# Antibody variants against a DUF2384 domain-containing protein

The target is a DUF2384 domain-containing protein from Actinomycetes.

Target sequence (residues cited without a prefix): MTSAAEIAREMADEVVRTRRTVAALGAAIEAAHVRASPALARAVQAEEGLYQRIADEFGLLTSAEAGRRLGSRSKAARNLALSARRDGQLLALRRGRYDLFPGFQFDDHGARPVVAALIALGEEHERSEAGLVQWLMAPTTYLDGLRPVDVIDDPDRLLSVAREAFGVQW

Starting antibody Fv (heavy chain H: and light chain L:, each numbered sequentially): VH: QVQLQQSGPRLVRPSQTLSLTCAISGDSITNDKASWNWIRQSPSRGLEWLGYTRYYDSWLNDYAVSVKSRITVNPDTSRNQFTLQLNSVTPEDTALYYCARQLRGAPLGYWGQGTLVTVSS VL: QSALTQPASVSGSPGQSITISCTGTSSDVEDIFRVSWYQQHPDKAPKVLLYYAIIRKSGVSSRFSGSKSGNTASLTISGLQAEDQADYHCSSLLINNTWVFGGGTKLTVL

This is the structural model for those sequences.
């Protein structure tokens, strides 16, 4: 689904979103009038691969779509989702101008309560929203090669694994 | 490390306004992941959450129903602190008052040392 | 009249295990999963022990553990020690990001 032109546009958006990296790379790009470096291109491609896997398996929802999954039936749905993110109930990824909400955080009743617990645990261990999403989507030896997202329906197991994984970092 | 420093004990007469200050070090009052809370504790009521201020695109407040007609929590960004103002106090407002920081979704993780407030004539 | 109910006191001897309950009594506290536990020694501010019912905060002894069943969260202290003598509070963060506290439990050791 993603063309080279779409990847290039998304690379530009991604660079703007990452202020430290964008500041260093933006100055070099402007001075040289060149495309992003091979290292930046590889980093952008890796993030694109992650986002594509989330989109394919679970969906990446707009704030309006996420708000409807929270139960809003009105044009206030966007604000409901943004408030839930603000209040530590949902994870979102910044993609250019958009906040995108991974679909794995919703069940038949709205937002999975375990997501809020994971965000709280991540804050204790200084993990960003993006870091939490990356962790959820990556195979781990703490689960014998399963991904944390594969056990999201077992919140006690998920939180136990997260506590072990986050608490042993040196 | 985050530390919250409160002012010393207060004696306030009934019907007057209680004003308390909580100074923040190790974090910014404009940290948009945080809310800045007041809690009080008395023998008869135990711990009682009163309200917060927080910054997220703009300043937001919420207050406990029991005090919402009398309470204001104000930020002071230049001094990196926040205040509690409680109007029309009665002896039932006598308590140990704490300030505390909450990060989104987390428990109240960092508390000030407490300020004893006595409302008596 | 708290939305969270705790026993007023519990006691135990050194080396024993004790359990303190926290029961939701209002529809606003329907998600007992969001319960936190605090320890408070005399003249000190409360200190977080557990959050989301079962997550032990970093640095807290493994003698402290949490569980939940139905509308009740429980704090268990195993291998009871003299320094565990304190007040214990449960709390819940409601959906509107406001806090409610239980009435507190005084633990007496010996």
């Amino acid at each position: 689904m993603t063309s080279a032109a779409e990847i290039a546009r998304e690379m530009a958006d991604e660079v703007v979103r990452t202020r430290r990296t964008v500041a260093a790379l933006g100055a070099a790009i402007e001075a040289a009038h060149v495309r992003a470096s091979p290292a930046l291109a590889r980093a952008v491609q890796a993030e694109e691969g992650l986002y594509q896997r989330i989109a394919d398996e679970f969906g990446l929802l707009t704030s309006a779509e996420a708000g409807r999954r929270l139960g809003s039936r009105s044009k206030a749905a966007r604000n409901l989702a943004l408030s839930a993110r603000r209040d530590g109930q949902l994870l979102a990824l910044r993609r250019g101008r958009y906040d995108l909400f991974p679909g794995f955080q919703f069940d038949d009743h709205g937002a999975r309560p375990v997501v809020a617990a994971l965000i709280a645990l991540g804050e204790e261990h200084e993990r960003s929203e993006a870091g939490l999403v990356q962790w959820l989507m990556a195979p781990t030896t703490y689960l014998d090669g399963l991904r944390p997202v594969d056990v999201i329906d077992d919140p006690d197991r998920l939180l136990s694994v997260a506590r072990e994984a986050f608490g042993v970092q040196w | 490390q985050v530390q919250l420093q409160q002012s010393g004990p207060r004696l306030v007469r009934p019907s007057q306004t209680l004003s308390l200050t909580c100074a923040i070090s190790g974090d910014s009052i404009t940290n948009d992941k945080a809310s800045w809370n007041w809690i009080r504790q008395s023998p008869s009521r135990g711990l009682e959450w009163l309200g917060y201020t927080r910054y997220y695109d703009s300043w937001l407040n919420d207050y406990a129903v029991s005090v919402k007609s009398r309470i204001t929590v104000n930020p002071d960004t230049s001094r990196n602190q926040f205040t509690l103002q409680l109007n029309s106090v009665t002896p039932e407002d006598t308590a140990l008052y704490y300030c505390a920081r909450q990060l989104r979704g987390a428990p109240l993780g960092y508390w000030g040392q407490g300020t004893l407030v006595t409302v008596s004539s | 009249q708290s939305a969270l109910t705790q026993p007023a006191s519990v006691s135990g001897s050194p080396g024993q295990s004790i359990t303190i309950s926290c029961t939701g009594t209002s529809s606003d506290v329907e998600d007992i999963f969001r319960v936190s536990w605090y320890q408070q020694h005399p003249d000190k501010a409360p200190k977080v022990l557990l959050y989301y019912a079962i997550i032990r905060k970093s640095g807290v002894s493994s003698r402290f553990s949490g569980s939940k069943s139905g509308n009740t969260a429980s704090l268990t202290i195993s291998g009871l020690q003299a320094e565990d003598q304190a007040d214990y509070h449960c709390s819940s963060l409601l959906i509107n990001n406001t806090w409610v506290f239980g009435g507190g439990t005084k633990l007496t050791v010996l």

All structures and outcomes here are computed from predicted models of the binding interface, and none is measured.

## Light-chain framework and CDR-H3

When L:Y51E is put into the starting design, which is the initial template, predicted affinity for the target falls sharply. The framework tyrosine lies against A120 and L121 on a target helix and hydrogen-bonds to E124. With glutamate, the antibody cannot be placed reliably on the target. The edit probably gives up nonpolar coverage of the helix while bringing a negative charge toward E124. The template is unchanged.

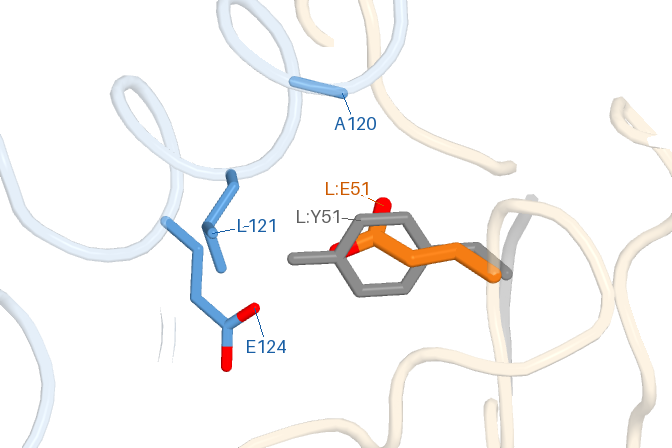
L:Y51E overlaid on the template's pose near A120, L121 and E124, with the old side chain gray, the new one orange and target residues blue. Here and below, any dashes link polar atoms that lie close in one sampled model; a bond that most other predictions lack is treated as absent in the text.

H:R104Y makes predicted binding much weaker and is not kept. This CDR-H3 arginine forms salt bridges with E123 and E129, hydrogen-bonds to the R85 backbone and rests against D87 and G88. The tyrosine candidate yields no dependable model of the complex, plausibly because a neutral ring cannot pair with the two glutamates as arginine does.

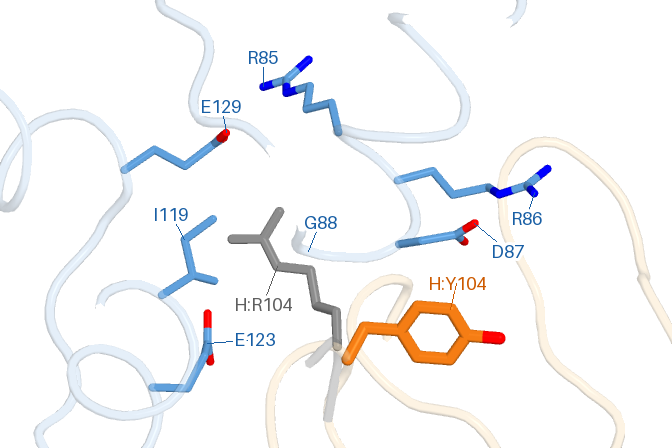
H:R104Y with target residues including R85, D87, G88, E123 and E129.

Following H:A106G, the modelled complex is more stable, and this candidate becomes the template. Alanine and glycine at this CDR-H3 position both only graze A120, so the contacts do not explain the gain. Glycine may let the loop adopt a more comfortable backbone shape.

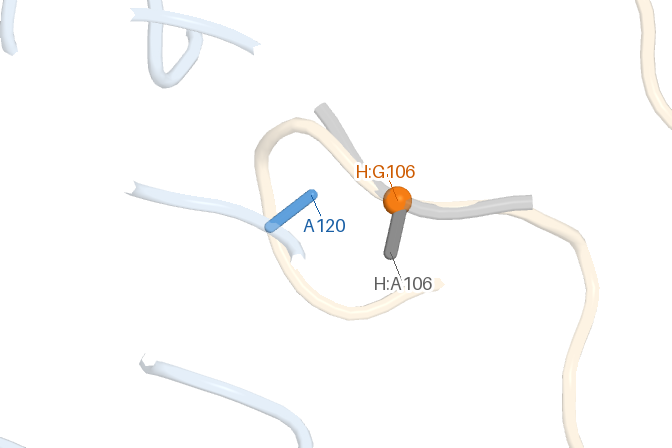
H:A106G beside target residue A120.

## CDR-H2 and CDR-L2

With H:R54S in the binder, predicted affinity falls, so the arginine stays. From CDR-H2, it forms a salt bridge with D87 and a hydrogen bond to the R86 backbone, whereas serine makes no lasting contact with the target. Those interactions appear to outweigh the cost of sitting near the positive charge of R86.

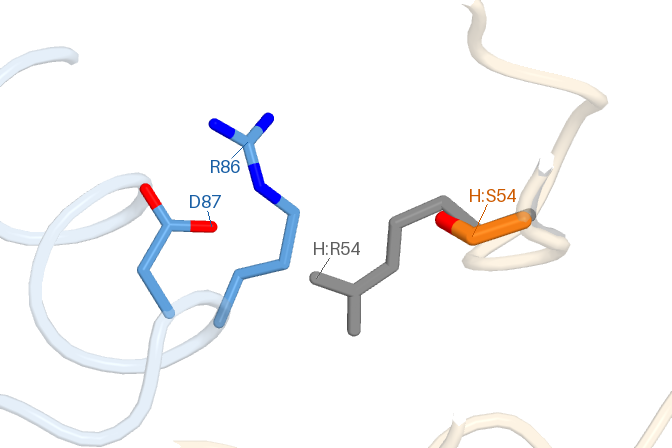
H:R54S with target residues R86 and D87.

L:S58R leaves predicted binding about the same and is not carried forward. The backbone of this CDR-L2 residue hydrogen-bonds to E124 with either side chain. Arginine adds a hydrogen bond to the backbone of E124, but any benefit may be offset by the cost of holding a long, flexible side chain still.

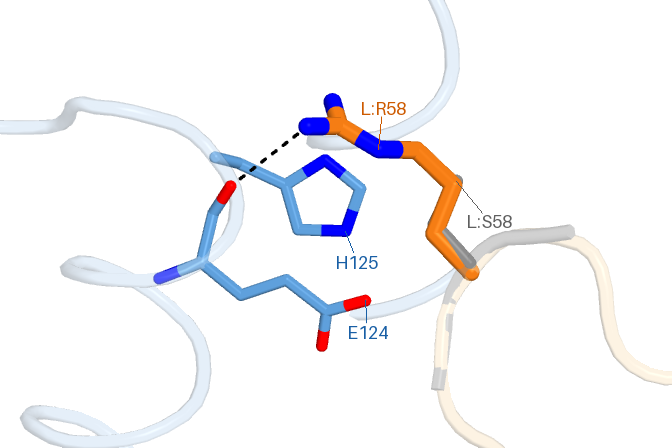
L:S58R with target residues E124 and H125.

## CDR-H3 near E123

Following H:R104Y, now made in the template carrying H:A106G, the complex is predicted to be far less stable. This time the tyrosine can be placed, and it lies against G88, I119 and E123, while L:I55 gains contact with A117. The salt bridges to E123 and E129 and the hydrogen bond to the R85 backbone are gone. The added packing seems a poor substitute for these polar interactions, and the edit is dropped.

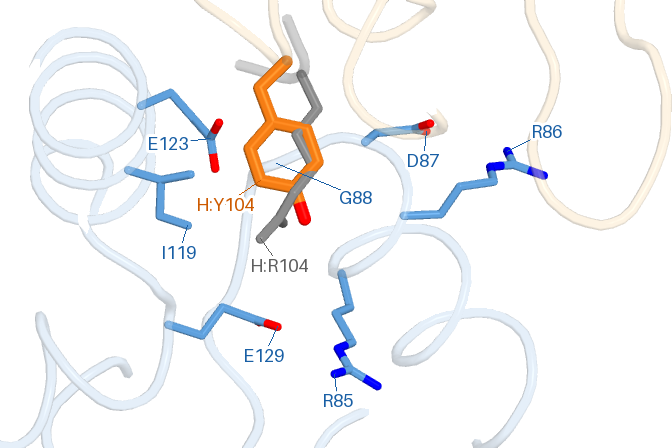
H:R104Y with target residues including R85, G88, I119, E123 and E129.

Putting H:R104E into the binder lowers predicted affinity steeply, and the template stands. No trustworthy bound arrangement emerges. Reversing the charge would set a carboxylate where arginine pairs with E123 and E129, probably turning attraction into repulsion. Together with the tyrosine candidates, this suggests that the site calls for a positive charge.

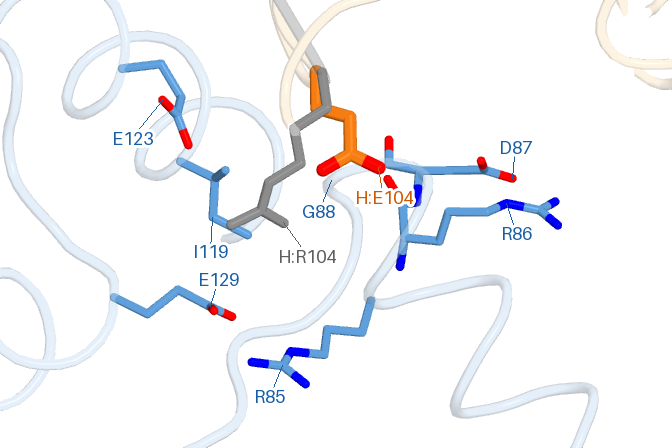
H:R104E overlaid on the template's pose, with target residues including R85, G88, E123 and E129.

H:L103H makes computed binding much weaker and is set aside. Leucine and histidine both rest against E123, so the target contacts leave the loss unexplained. A flat, polar imidazole may fit this part of CDR-H3 less well than a branched aliphatic side chain.

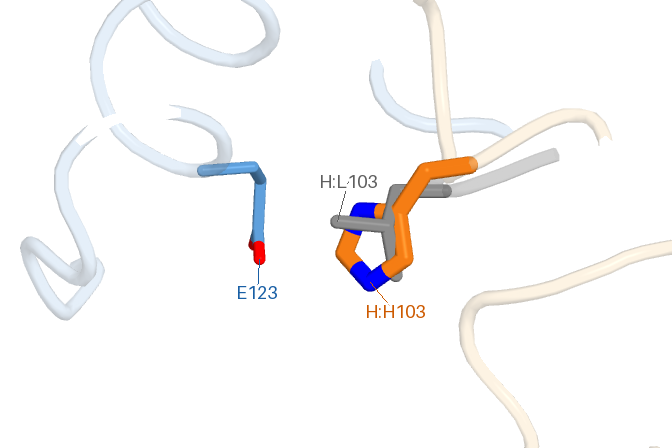
H:L103H beside target residue E123.

## Packing residues of CDR-H2 and CDR-L2

Following H:Y56W, the modelled complex is about equally stable, and the template keeps its tyrosine. Either ring at this CDR-H2 position lies against R86, and in the candidate H:R104 also touches R86. Aromatic faces generally pair well with arginine, and the smaller ring may already supply what this contact can offer.

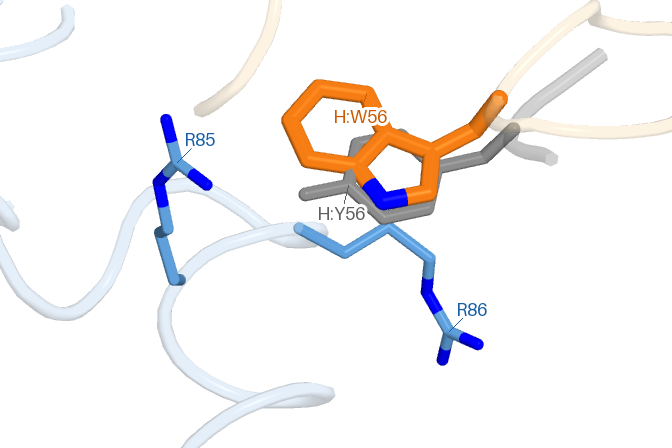
H:Y56W with target residues R85 and R86.

When L:I55M is introduced, predicted affinity drops markedly, so isoleucine is retained. Both side chains reach from CDR-L2 to the nonpolar pair L121 and L159. The candidate even gains packing between H:R54 and R86 and a hydrogen bond from L:S58 to E124, so the contacts do not account for the result. The stiffer, β-branched isoleucine may match this patch better than flexible methionine.

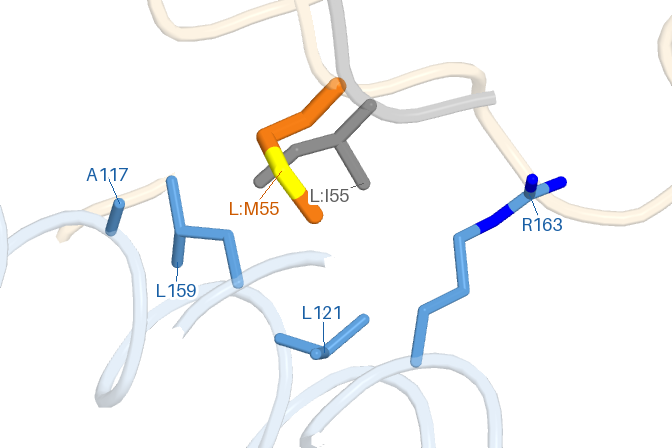
L:I55M with target residues A117, L121, L159 and R163.

## CDR-H3 near D87 and CDR-L2 near R163

H:G105A makes predicted binding stronger and joins H:A106G in the template. Glycine brushes D87, G88, A116 and A120, while alanine makes light contact with only D87 and G88. Elsewhere, L:I55 comes to rest on A117, and L:R56 both leans on R163 and hydrogen-bonds to it through its own backbone. Alanine allows fewer backbone conformations than glycine, so it may steady CDR-H3 and help the whole Fv settle onto the target.

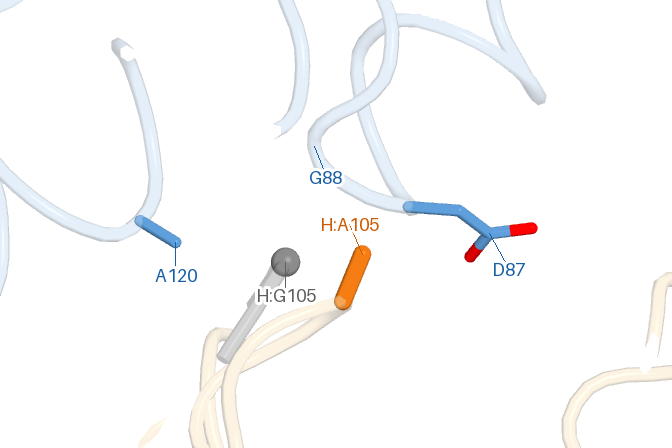
H:G105A with target residues D87, G88 and A120.

Following L:R56D, the computed complex is far less stable, and the edit is discarded. Aspartate replaces a close pairing of positive charges with a salt bridge to R163 and still lies against that residue. However, the hydrogen bond from the binder's backbone to R163 disappears, as does the contact of L:I55 with A117. The seating of CDR-L2 may therefore matter more than local charge matching.

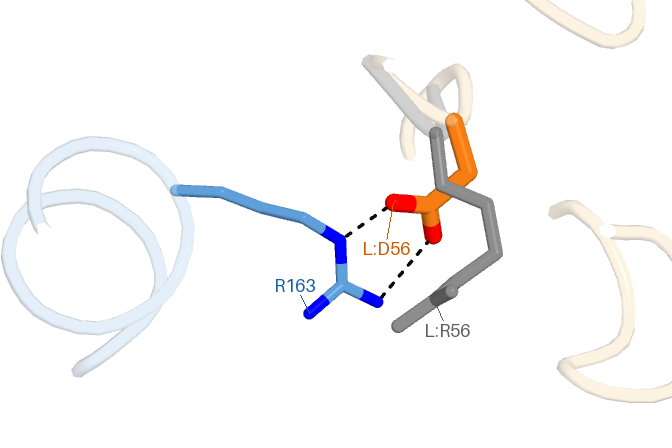
L:R56D beside target residue R163.

## CDR-H1

When H:S35I is put into the binder, predicted affinity rises, and this candidate becomes the template. Neither serine nor isoleucine at this CDR-H1 position has a consistent contact with the target, although H:L103 regains its contact with E123. The effect is probably indirect, with the larger nonpolar side chain perhaps supporting CDR-H3 from within the antibody.

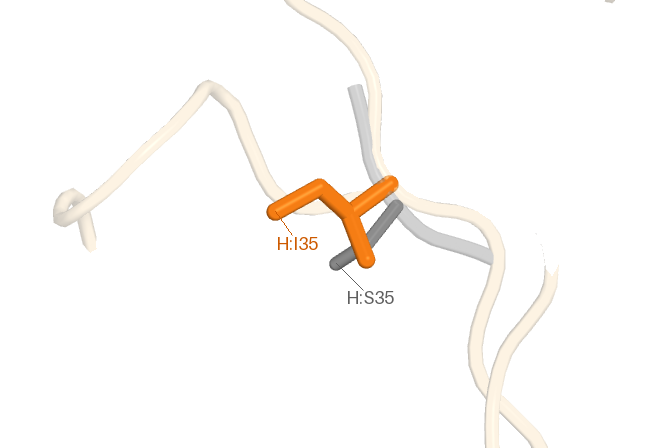
H:S35I, with no target residue near enough to be drawn.

H:K33G makes predicted binding weaker and is not adopted. In the template, this lysine only skims E123, and glycine has no regular partner on the target. The hydrogen bond from H:R104 shifts from the backbone of R85 to that of R86, and H:L60 gains contact with R86. The loss could reflect less positive charge near E123, a looser CDR-H1, or both.

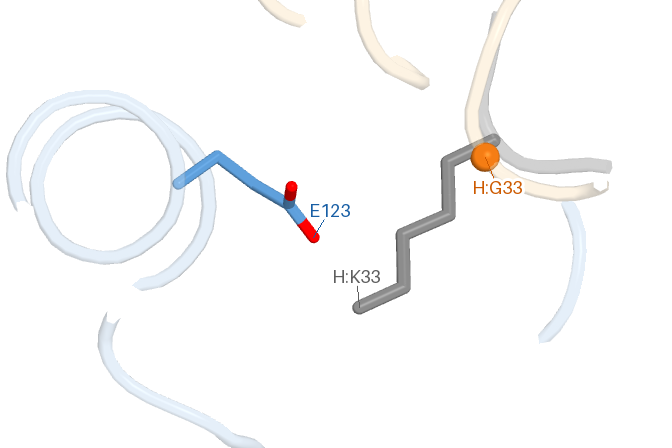
H:K33G near target residue E123.

## The target helix around E123 and E124

Following L:Y51H, the complex is expected to be much less stable, and the tyrosine stays. In the template it covers A120, L121 and E124 and hydrogen-bonds to E124, whereas the histidine candidate has no well-defined placement. Histidine is aromatic but shorter and more polar. As with glutamate, it probably cannot both cover the nonpolar surface and reach E124.

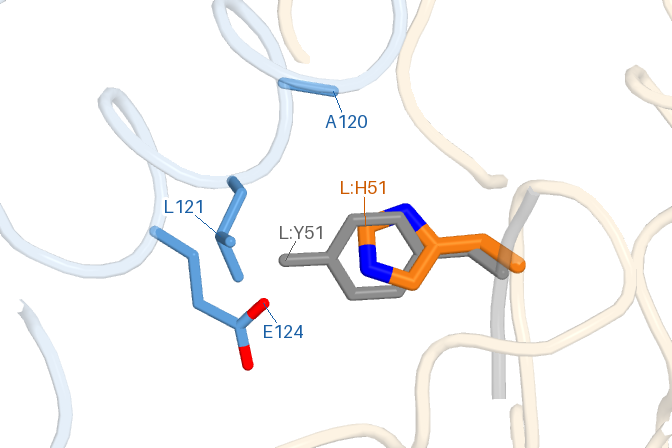
L:Y51H with target residues A120, L121 and E124.

With H:L103Y in the binder, predicted affinity falls sharply, leaving the template as it is. Tyrosine touches E123 as leucine does, and L:S58 gains packing and a hydrogen bond with E124, so the contacts again offer no explanation. Since histidine also fares poorly, leucine's aliphatic shape may be important to the structure of the loop.

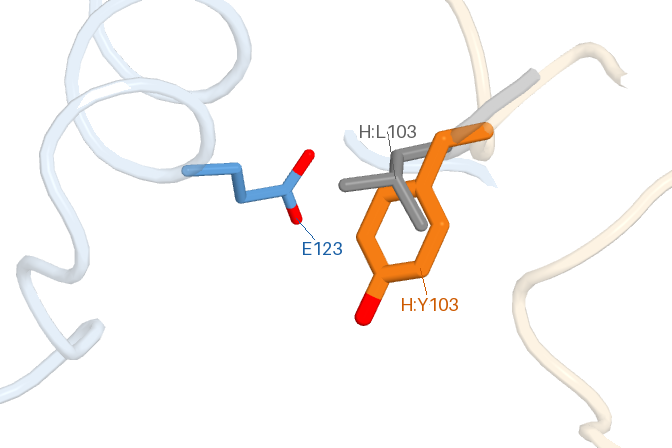
H:L103Y beside target residue E123.

## The interface as a whole

The best design carries H:S35I+H:G105A+H:A106G and is predicted to bind far more strongly than the starting design. Its interface is modelled with confidence and includes a hydrogen bond between the backbones of H:A105 and D87.

Sequence of this design: VH: QVQLQQSGPRLVRPSQTLSLTCAISGDSITNDKAIWNWIRQSPSRGLEWLGYTRYYDSWLNDYAVSVKSRITVNPDTSRNQFTLQLNSVTPEDTALYYCARQLRAGPLGYWGQGTLVTVSS VL: QSALTQPASVSGSPGQSITISCTGTSSDVEDIFRVSWYQQHPDKAPKVLLYYAIIRKSGVSSRFSGSKSGNTASLTISGLQAEDQADYHCSSLLINNTWVFGGGTKLTVL

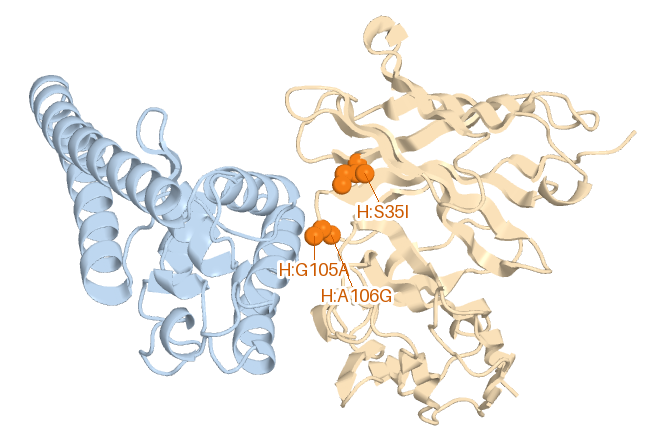
The whole complex, with the target pale blue, the binder pale orange and the side chains changed by H:S35I+H:G105A+H:A106G as orange spheres.

On the heavy chain, the predictions favor positive side chains facing the target's acidic residues. H:R104 pairs with E123 and hydrogen-bonds to the R85 backbone, H:R54 pairs with D87, and lysine is preferred to glycine at H:33. Either tyrosine or tryptophan at H:56 serves against R86. Around these contacts, the favored residues are leucine at H:103, alanine at H:105, glycine at H:106 and isoleucine at H:35, probably for their effects on loop shape.

On the light chain, the predictions favor tyrosine at L:51 across A120, L121 and E124, isoleucine at L:55 against A117, L121 and L159, and arginine over aspartate at L:56. Position L:58 interacts through its backbone and accepts serine or arginine. L:F33, L:Y52 and L:I54 cover more of the helical surface, and L:N97 hydrogen-bonds to D87, though no candidate tests these positions. The models disfavor acidic residues at H:104, L:51 and L:56, tyrosine at H:104, histidine at L:51, methionine at L:55, and histidine or tyrosine at H:103, even where such an edit creates a new contact.